Designing a helical minibinder for RNF43

The binder covers a patch of the E3 ubiquitin-protein ligase RNF43 where several strands meet their neighboring loops, a surface that mixes exposed nonpolar side chains with acidic and basic ones. All structures and outcomes described here are model predictions, and none has been checked by experiment.

Target sequence: QKAIIRVIPLKMDPTGKLNLTLEGVFAGVAEITPAEGKLMQSHPLYLCNASDDDNLEPGFISIVKLESPRRAPRPCLSLASKARMAGERGASAVLFDITEDRAAAEQLQQPLGLTWPVVLIWGNDAEKLMEFVYKNQKAHVRIELKEPPAWPDYDAAAHHHHHHHH

Starting binder, 86 residues: MSEAERLIREVRREMRRIRRERDAEAGIRLSERIAELMIRYKDDEEAFDKLTDLFFSLASLLIPMTGPAFIDELLREIRRGVYGGR

This is the structural model for those sequences.
């Protein structure tokens, strides 16, 4: 399932509005559901340590940039465990930038019943998002389904009954 | 303790109650109040950052109940009040 990631800076001055809509893929480890919140930077090593951000309000969107396995030390936890820990620490969703470790996506495909979405981004879209993260810019992030799940009986008539399919 | 810090503490307390009791109507009212406080304290960087965190935390609780349109309108009002414009 493809994801649409809308990045809505509270202040538009630094970048204008170019590249405010990004594309990714929902990972199989978690539910496919919309989410939104303040973009929160999470360094990969941060999710190994239990202590540093215990005073965060829940409802943020965690972004984690993966490093190349050739350069990075062995991480303390699997990516699935990091996705679980991020949600347990209050993240409403986790975005993994897998540009430098595309094979790591396989770790995130086996269902684990996480109730917050996990989304994979890469390439140019991930690079643009990381510019906001590196500049410590405040942005609202909204994760949407690019196309609703295809169900045999889903049609235009069902929309008239106010069904909540997001 | 500043007035902003006192108000932020009160907002956090109410948010915890709303989350615990799933009080949607109070949640809607609190989101409007947080938006007002963000505009009021736009020049207090620390207070504004904390209020922003609280706003988005509450938004993620409310969206399943209200849909995104209500939150979108509040964001437009916040942006207008904080960053100006016509």
């Amino acid at each position: 399932q493809k994801a649409i990631i809308r990045v809505i800076p509270l202040k538009m001055d630094p970048t204008g509005k170019l590249n405010l809509t990004l594309e990714g893929v929902f990972a199989g480890v978690a539910e496919i559901t919309p989410a939104e919140g303040k973009l929160m930077q999470s360094h990969p090593l941060y999710l190994c340590n239990a202590s540093d951000d215990d005073n965060l309000e829940p409802g943020f969107i965690s972004i984690v940039k993966l490093e190349s396995p050739r350069r990075a030390p062995r991480p303390c936890l699997s990516l699935a465990s990091k996705a679980r820990m991020a949600g347990e620490r209050g993240a409403s969703a986790v975005l993994f930038d897998i540009t430098e470790d595309r094979a790591a996506a396989e770790q995130l495909q086996q269902p684990l019943g996480l109730t917050w979405p996990v989304v994979l981004i890469w390439g140019n879209d991930a690079e643009k998002l990381m510019e906001f993260v590196y500049k410590n810019q405040k942005a609202h992030v909204r994760i949407e389904l690019k196309e609703p799940p295809a169900w045999p009986d889903y049609d235009a008539a069902a929309h008239h009954h106010h069904h909540h399919h997001h | 303790m500043s007035e902003a810090e006192r108000l932020i503490r009160e907002v956090r307390r109410e948010m915890r109650r709303i989350r615990r009791e799933r009080d949607a109507e109070a949640g809607i009212r609190l989101s409007e109040r947080i938006a007002e406080l963000m505009i009021r304290y736009k020049d207090d960087e620390e207070a504004f950052d904390k209020l922003t965190d609280l706003f988005f935390s509450l938004a993620s609780l409310l969206i399943p109940m209200t849909g995104p349109a209500f939150i979108d309108e509040l964001l437009r009002e916040i942006r207008r009040g904080v960053y100006g414009g016509r």

Initially, the binder's helix 1 reaches target Glu57. Helix 3 runs past target Leu10, Lys38, Pro58 and Lys138, while helix 4 meets Leu10, Lys11, His140 and Arg142. Mutations always refer to the binder. Each variant is built on, and compared with, the best design so far, called the incumbent.

Phe56→Lys is predicted to impair binding. In helix 3, the phenylalanine lies against target Leu10, Gly37, Lys38 and His140. The lysine variant cannot be placed on the target reliably, so its contacts are unknown. Replacing a flat nonpolar ring with a positive charge beside target Lys38 is a plausible cause. The starting design remains the incumbent.

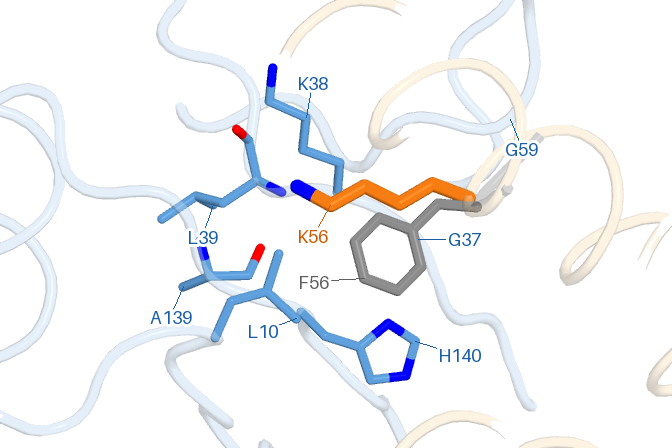
Phe56→Lys overlaid on the earlier design's pose near target Leu10, Lys38 and His140, with the old side chain gray, the new one orange and target residues blue. Dashes in these pictures mark polar contacts in a single prediction; the text goes by what most predictions agree on, which may be fewer bonds.

Met15→Leu + Ile63→Ser is predicted to improve binding greatly and becomes the incumbent. Position 15, in helix 1, only grazes target Glu57 with either side chain. In helix 3, Ile63 hardly reaches target Glu36, whereas Ser63 rests against it and forms a hydrogen bond. Binder Ser60 also gains a hydrogen bond to the backbone of target Gly59. A hydroxyl suits a carboxylate better than a hydrocarbon does, but the two mutations arrive together and neither can be credited alone.

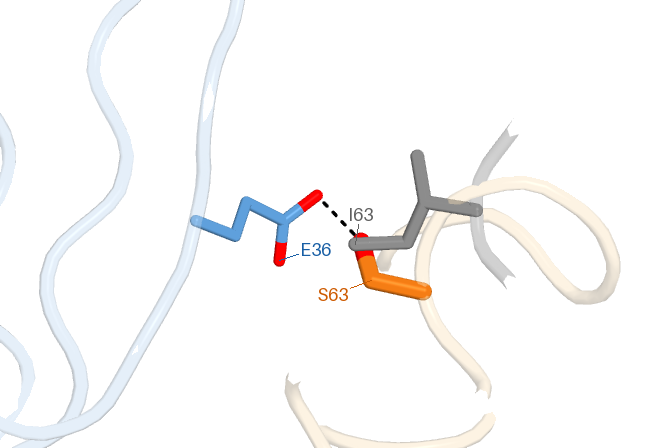
Ile63→Ser beside target Glu36.

With Arg19→Trp, binding is predicted to improve by a large margin. The helix 1 arginine forms a salt bridge with target Glu57 and touches Pro58. Tryptophan gives up the bridge and lies across both Pro58 and Gly59. Binder Arg12 now pairs with Glu57, and Arg16 hydrogen-bonds to the backbone of target Leu56, although Phe56 leaves target Leu10. Proline and glycine offer a shallow surface well suited to a broad ring, which probably accounts for the gain. Trp19 is carried forward.

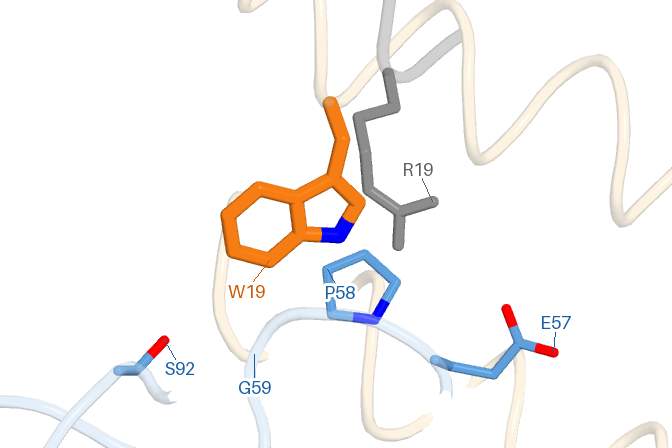
Arg19→Trp with target Glu57, Pro58, Gly59 and Ser92.

Leu15→His + Arg79→Lys is predicted to impair binding severely. His15 only brushes target Glu57 and Pro58. In helix 4, Arg79 hydrogen-bonds to the backbone of target Pro9 and Leu10 and rests on Met12; lysine keeps the Pro9 bond and touches Leu10, but loses the rest. Binder Arg12 no longer lies against target Glu57, and Arg16 loses its bonds to Leu56 and Glu57. With separate parts of the interface disturbed, either mutation could be responsible, and both are dropped.

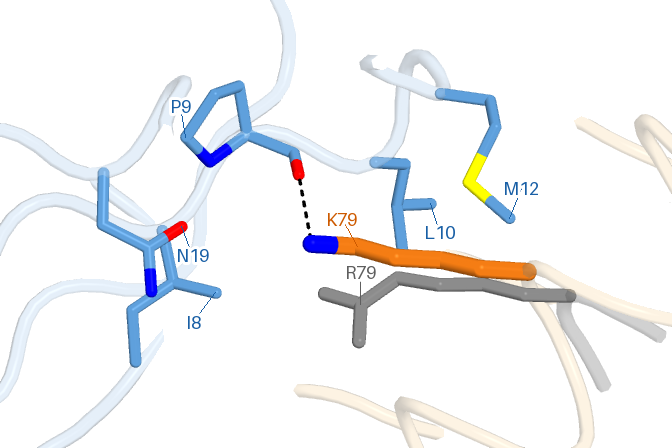
Arg79→Lys near target Pro9, Leu10 and Met12.

A large impairment of binding is predicted for Arg16→Val. From helix 1, the arginine bonds to the backbone of target Leu56, forms a salt bridge with Glu57 and leans on Pro58. Valine, short and uncharged, makes no lasting contact. Binder Ser60 also loses hydrogen bonds to target Glu36 and Ser92, suggesting that Arg16 helps seat the wider interface. The arginine stays.

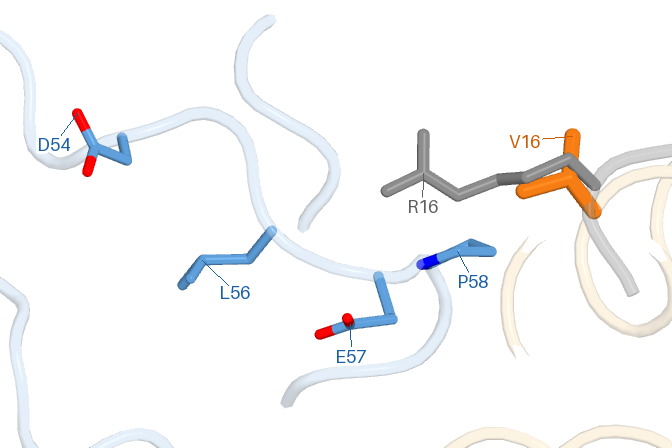
Arg16→Val near target Leu56, Glu57 and Pro58.

For Arg79→Gln, the prediction is impaired binding, so the incumbent stands. Glutamine preserves the hydrogen bonds to the target's Pro9 and Leu10 backbone and the contact with Met12. Farther away, binder Arg16 loses its bond to target Leu56. The local contacts do not explain the result, though arginine's charge or reach may matter.

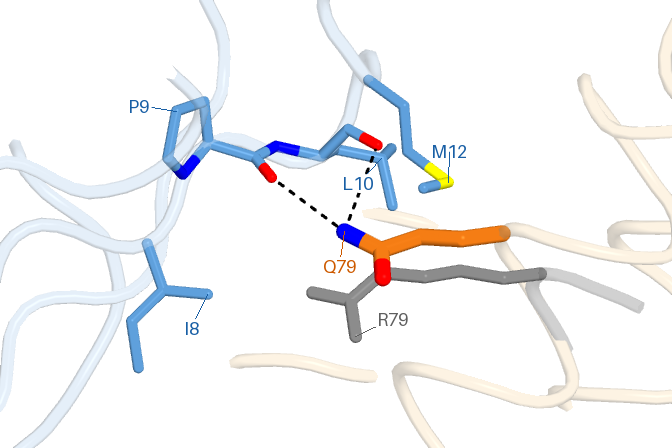
Arg79→Gln with target Ile8, Pro9, Leu10 and Met12.

Trp19→His is predicted to impair binding sharply. Histidine still touches target Pro58 but no longer covers Gly59, and the bond from binder Arg16 to target Leu56 disappears. Both arginine and histidine miss Gly59 and fare much worse than tryptophan, which suggests that the breadth of the ring matters. Trp19 is retained.

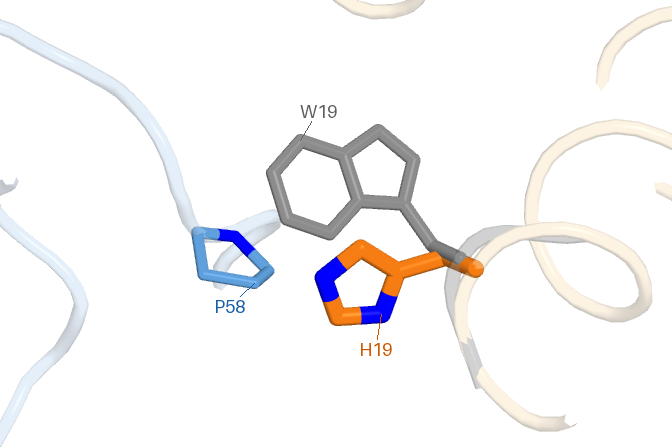
Trp19→His beside target Pro58, with the old binder superimposed on the new pose.

Leu58→Val is predicted to improve binding, and this variant takes over as incumbent. Neither side chain at this helix 3 position makes persistent contact with the target, so the interface offers no explanation. The smaller residue may subtly change how the binder's helices fit together, but that is conjecture.

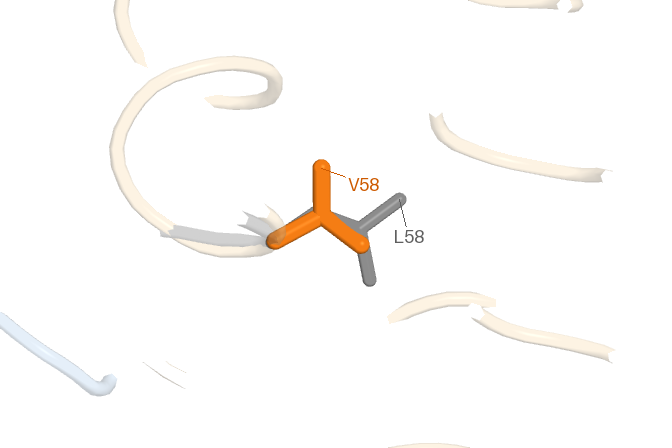
Leu58→Val, with no target residue near enough to be drawn.

Binding is predicted to be greatly impaired by Arg12→Glu. The helix 1 arginine lies against target Glu57 and forms a salt bridge with it, whereas glutamate has no stable partner. Binder Arg16 also lets go of target Leu56, Glu57 and Pro58. New contacts from binder Phe56 and Ser57 do not compensate. Reversing the charge probably makes this helix a poor match for the acidic loop, and Arg12 is kept.

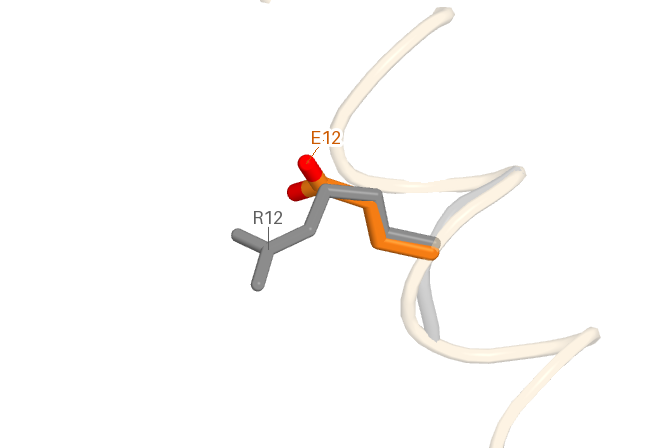
Arg12→Glu, with the old binder superimposed on the new pose and no target residue close enough to show.

Phe48→Ile is predicted to leave binding essentially unchanged. The helix 3 phenylalanine touches target Leu10, and isoleucine does not. Binder Met38 also loses Leu10 and Arg16 loses target Leu56 and Pro58, while Thr52 picks up Leu10 and Phe56 gains target Ala139. These exchanges may roughly cancel. With no advantage to the variant, the incumbent keeps Phe48.

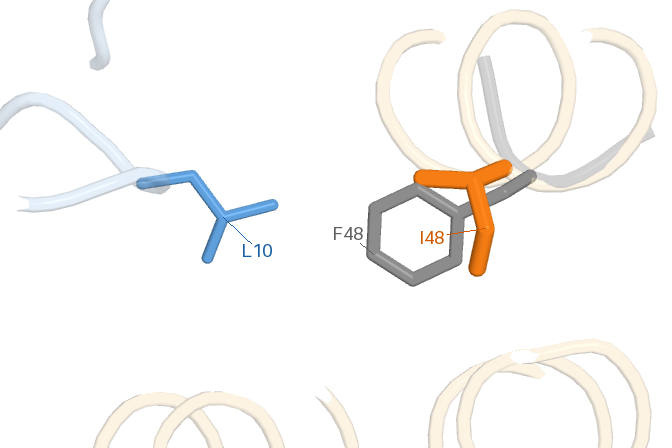
Phe48→Ile next to target Leu10.

Predicted binding improves with Leu75→Phe. In helix 4, leucine only skims target Ile8 and Leu10, while phenylalanine sits firmly against both and against His140. The larger ring appears to fill space over a mostly nonpolar patch that leucine leaves loosely covered. This variant is the new incumbent.

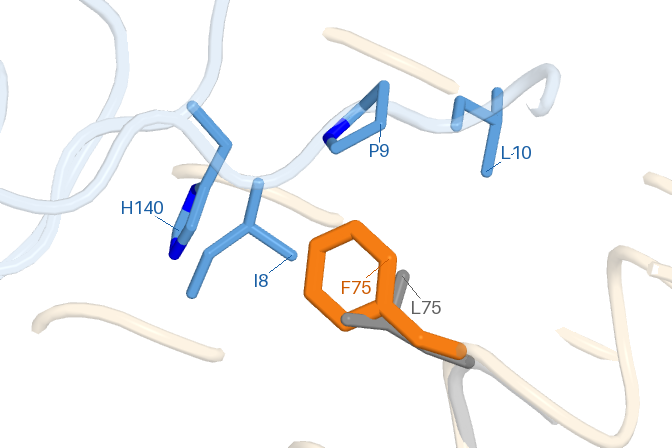
Leu75→Phe among target Ile8, Pro9, Leu10 and His140.

Ser60→Arg is predicted to impair binding heavily and is discarded. The helix 3 serine hydrogen-bonds to target Ser92 and to the backbone of Glu36 and Gly59. Arginine touches Glu36, Gly37 and Gly59, but of those bonds keeps only the one to Gly59. Binder Arg12 loses target Glu57, and Trp19 lifts off Gly59. A long side chain in this snug site probably pushes neighboring contacts apart.

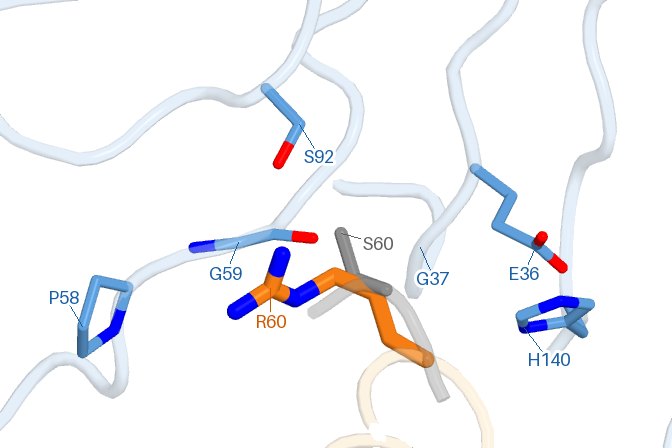
Ser60→Arg with target Glu36, Gly37, Gly59 and Ser92.

For Arg12→Lys + Ser57→Glu, binding is predicted to be strongly impaired. Lys12 keeps a positive charge but fails to hold target Glu57. In helix 3, binder Ser57 hydrogen-bonds to the backbone of target Pro58; its replacement loses that bond and puts a negative charge beside the target's own Glu57. Binder Leu54 and Trp19 also lose contacts with this loop. Repulsion and the missing salt bridge are both reasonable causes, and this variant cannot separate them. Neither mutation is adopted.

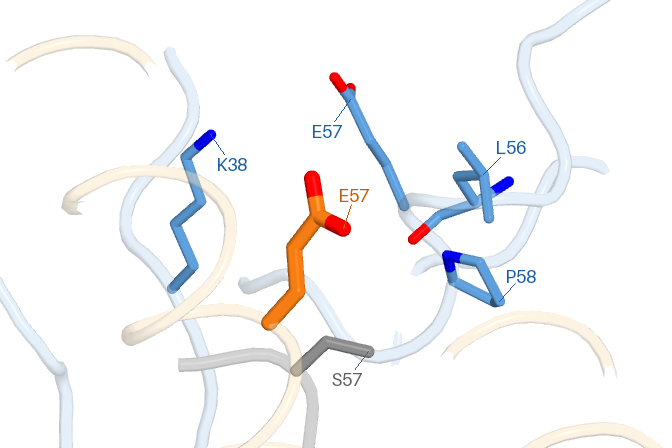
Ser57→Glu near target Lys38, Leu56, Glu57 and Pro58.

Pro68→Trp is predicted to impair binding. In helix 4, proline touches target Arg142, and tryptophan extends that contact to Pro34 and Glu36. Binder Arg12 even gains a hydrogen bond to the backbone of target Asp54. The added contacts do not account for the outcome; perhaps proline's rigidity helps shape this end of the helix. The incumbent keeps Pro68.

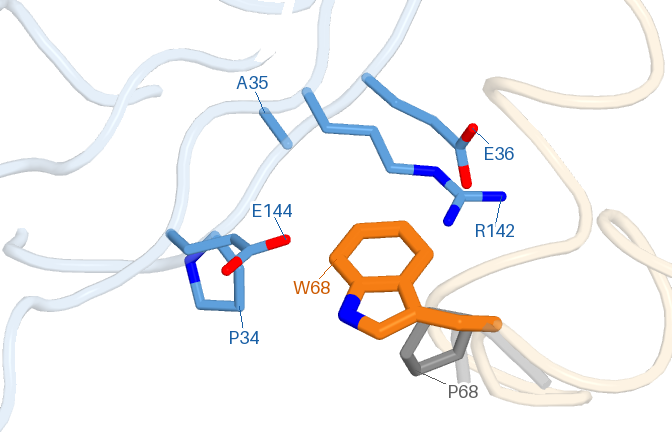
Pro68→Trp near target Pro34, Glu36 and Arg142.

The combination Phe56→Tyr + Asp72→Glu is predicted to impair binding and is set aside. Tyrosine lies against target Lys38, Lys138, Ala139 and His140, just as phenylalanine does, and Glu72 in helix 4 preserves the salt bridge to target Arg142. These unchanged contacts leave the loss unexplained. Either the added hydroxyl or the longer acidic side chain could carry a cost.

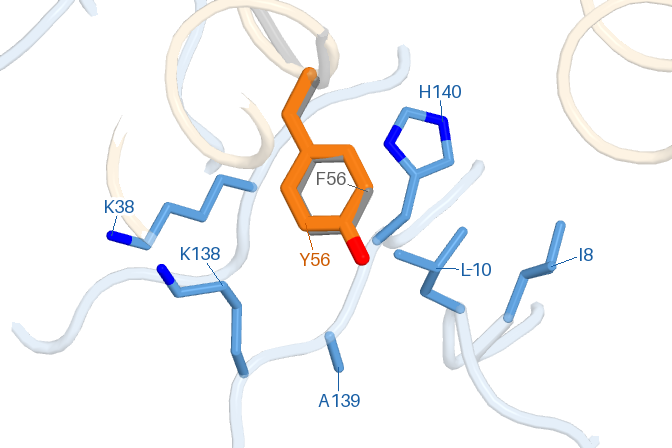
Phe56→Tyr with target Lys38, Lys138, Ala139 and His140.

The best design overall carries Met15→Leu + Arg19→Trp + Leu58→Val + Ile63→Ser + Leu75→Phe. It is predicted to bind far better than the starting design, and its interface is modelled with confidence.

Final binder: MSEAERLIREVRRELRRIWRERDAEAGIRLSERIAELMIRYKDDEEAFDKLTDLFFSVASLLSPMTGPAFIDELFREIRRGVYGGR

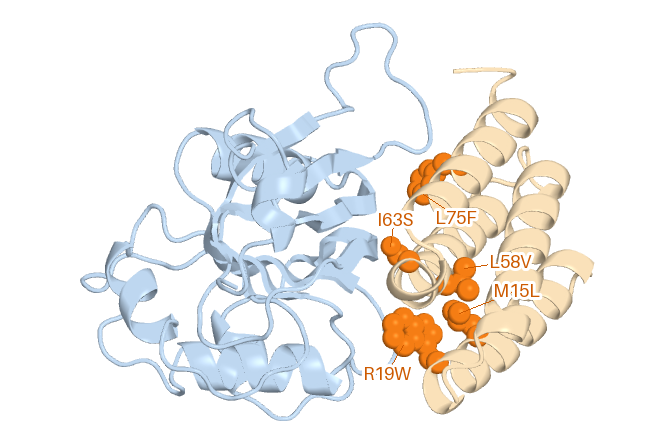
The final complex, with the target pale blue, the binder pale orange and side chains that differ from the start shown as orange spheres.

On this target, the predictions favor arginines at binder positions 12 and 16 facing target Glu57, with a broad tryptophan at 19 covering Pro58 and Gly59. They favor phenylalanine at 75 over target Ile8, Leu10 and His140, and at 56 against Lys38, Lys138, Ala139 and His140. Binder Arg79 holds the backbone of target Pro9 and Leu10, while position 48 tolerates isoleucine.

Small hydroxyl side chains appear to suit the places where helix 3 approaches closely: Ser60 most clearly, and Ser57 and Ser63 on evidence from paired mutations only. The best design also sets Asp49, Asp53 and Asp72 against the target's Lys38, Lys138 and Arg142, and keeps Val58 and Pro68, which are preferred for reasons the contacts do not reveal. The predictions argue against acidic side chains near target Glu57, valine at binder position 16, a smaller ring at 19, lysine at 56 and bulk at 60 or 68.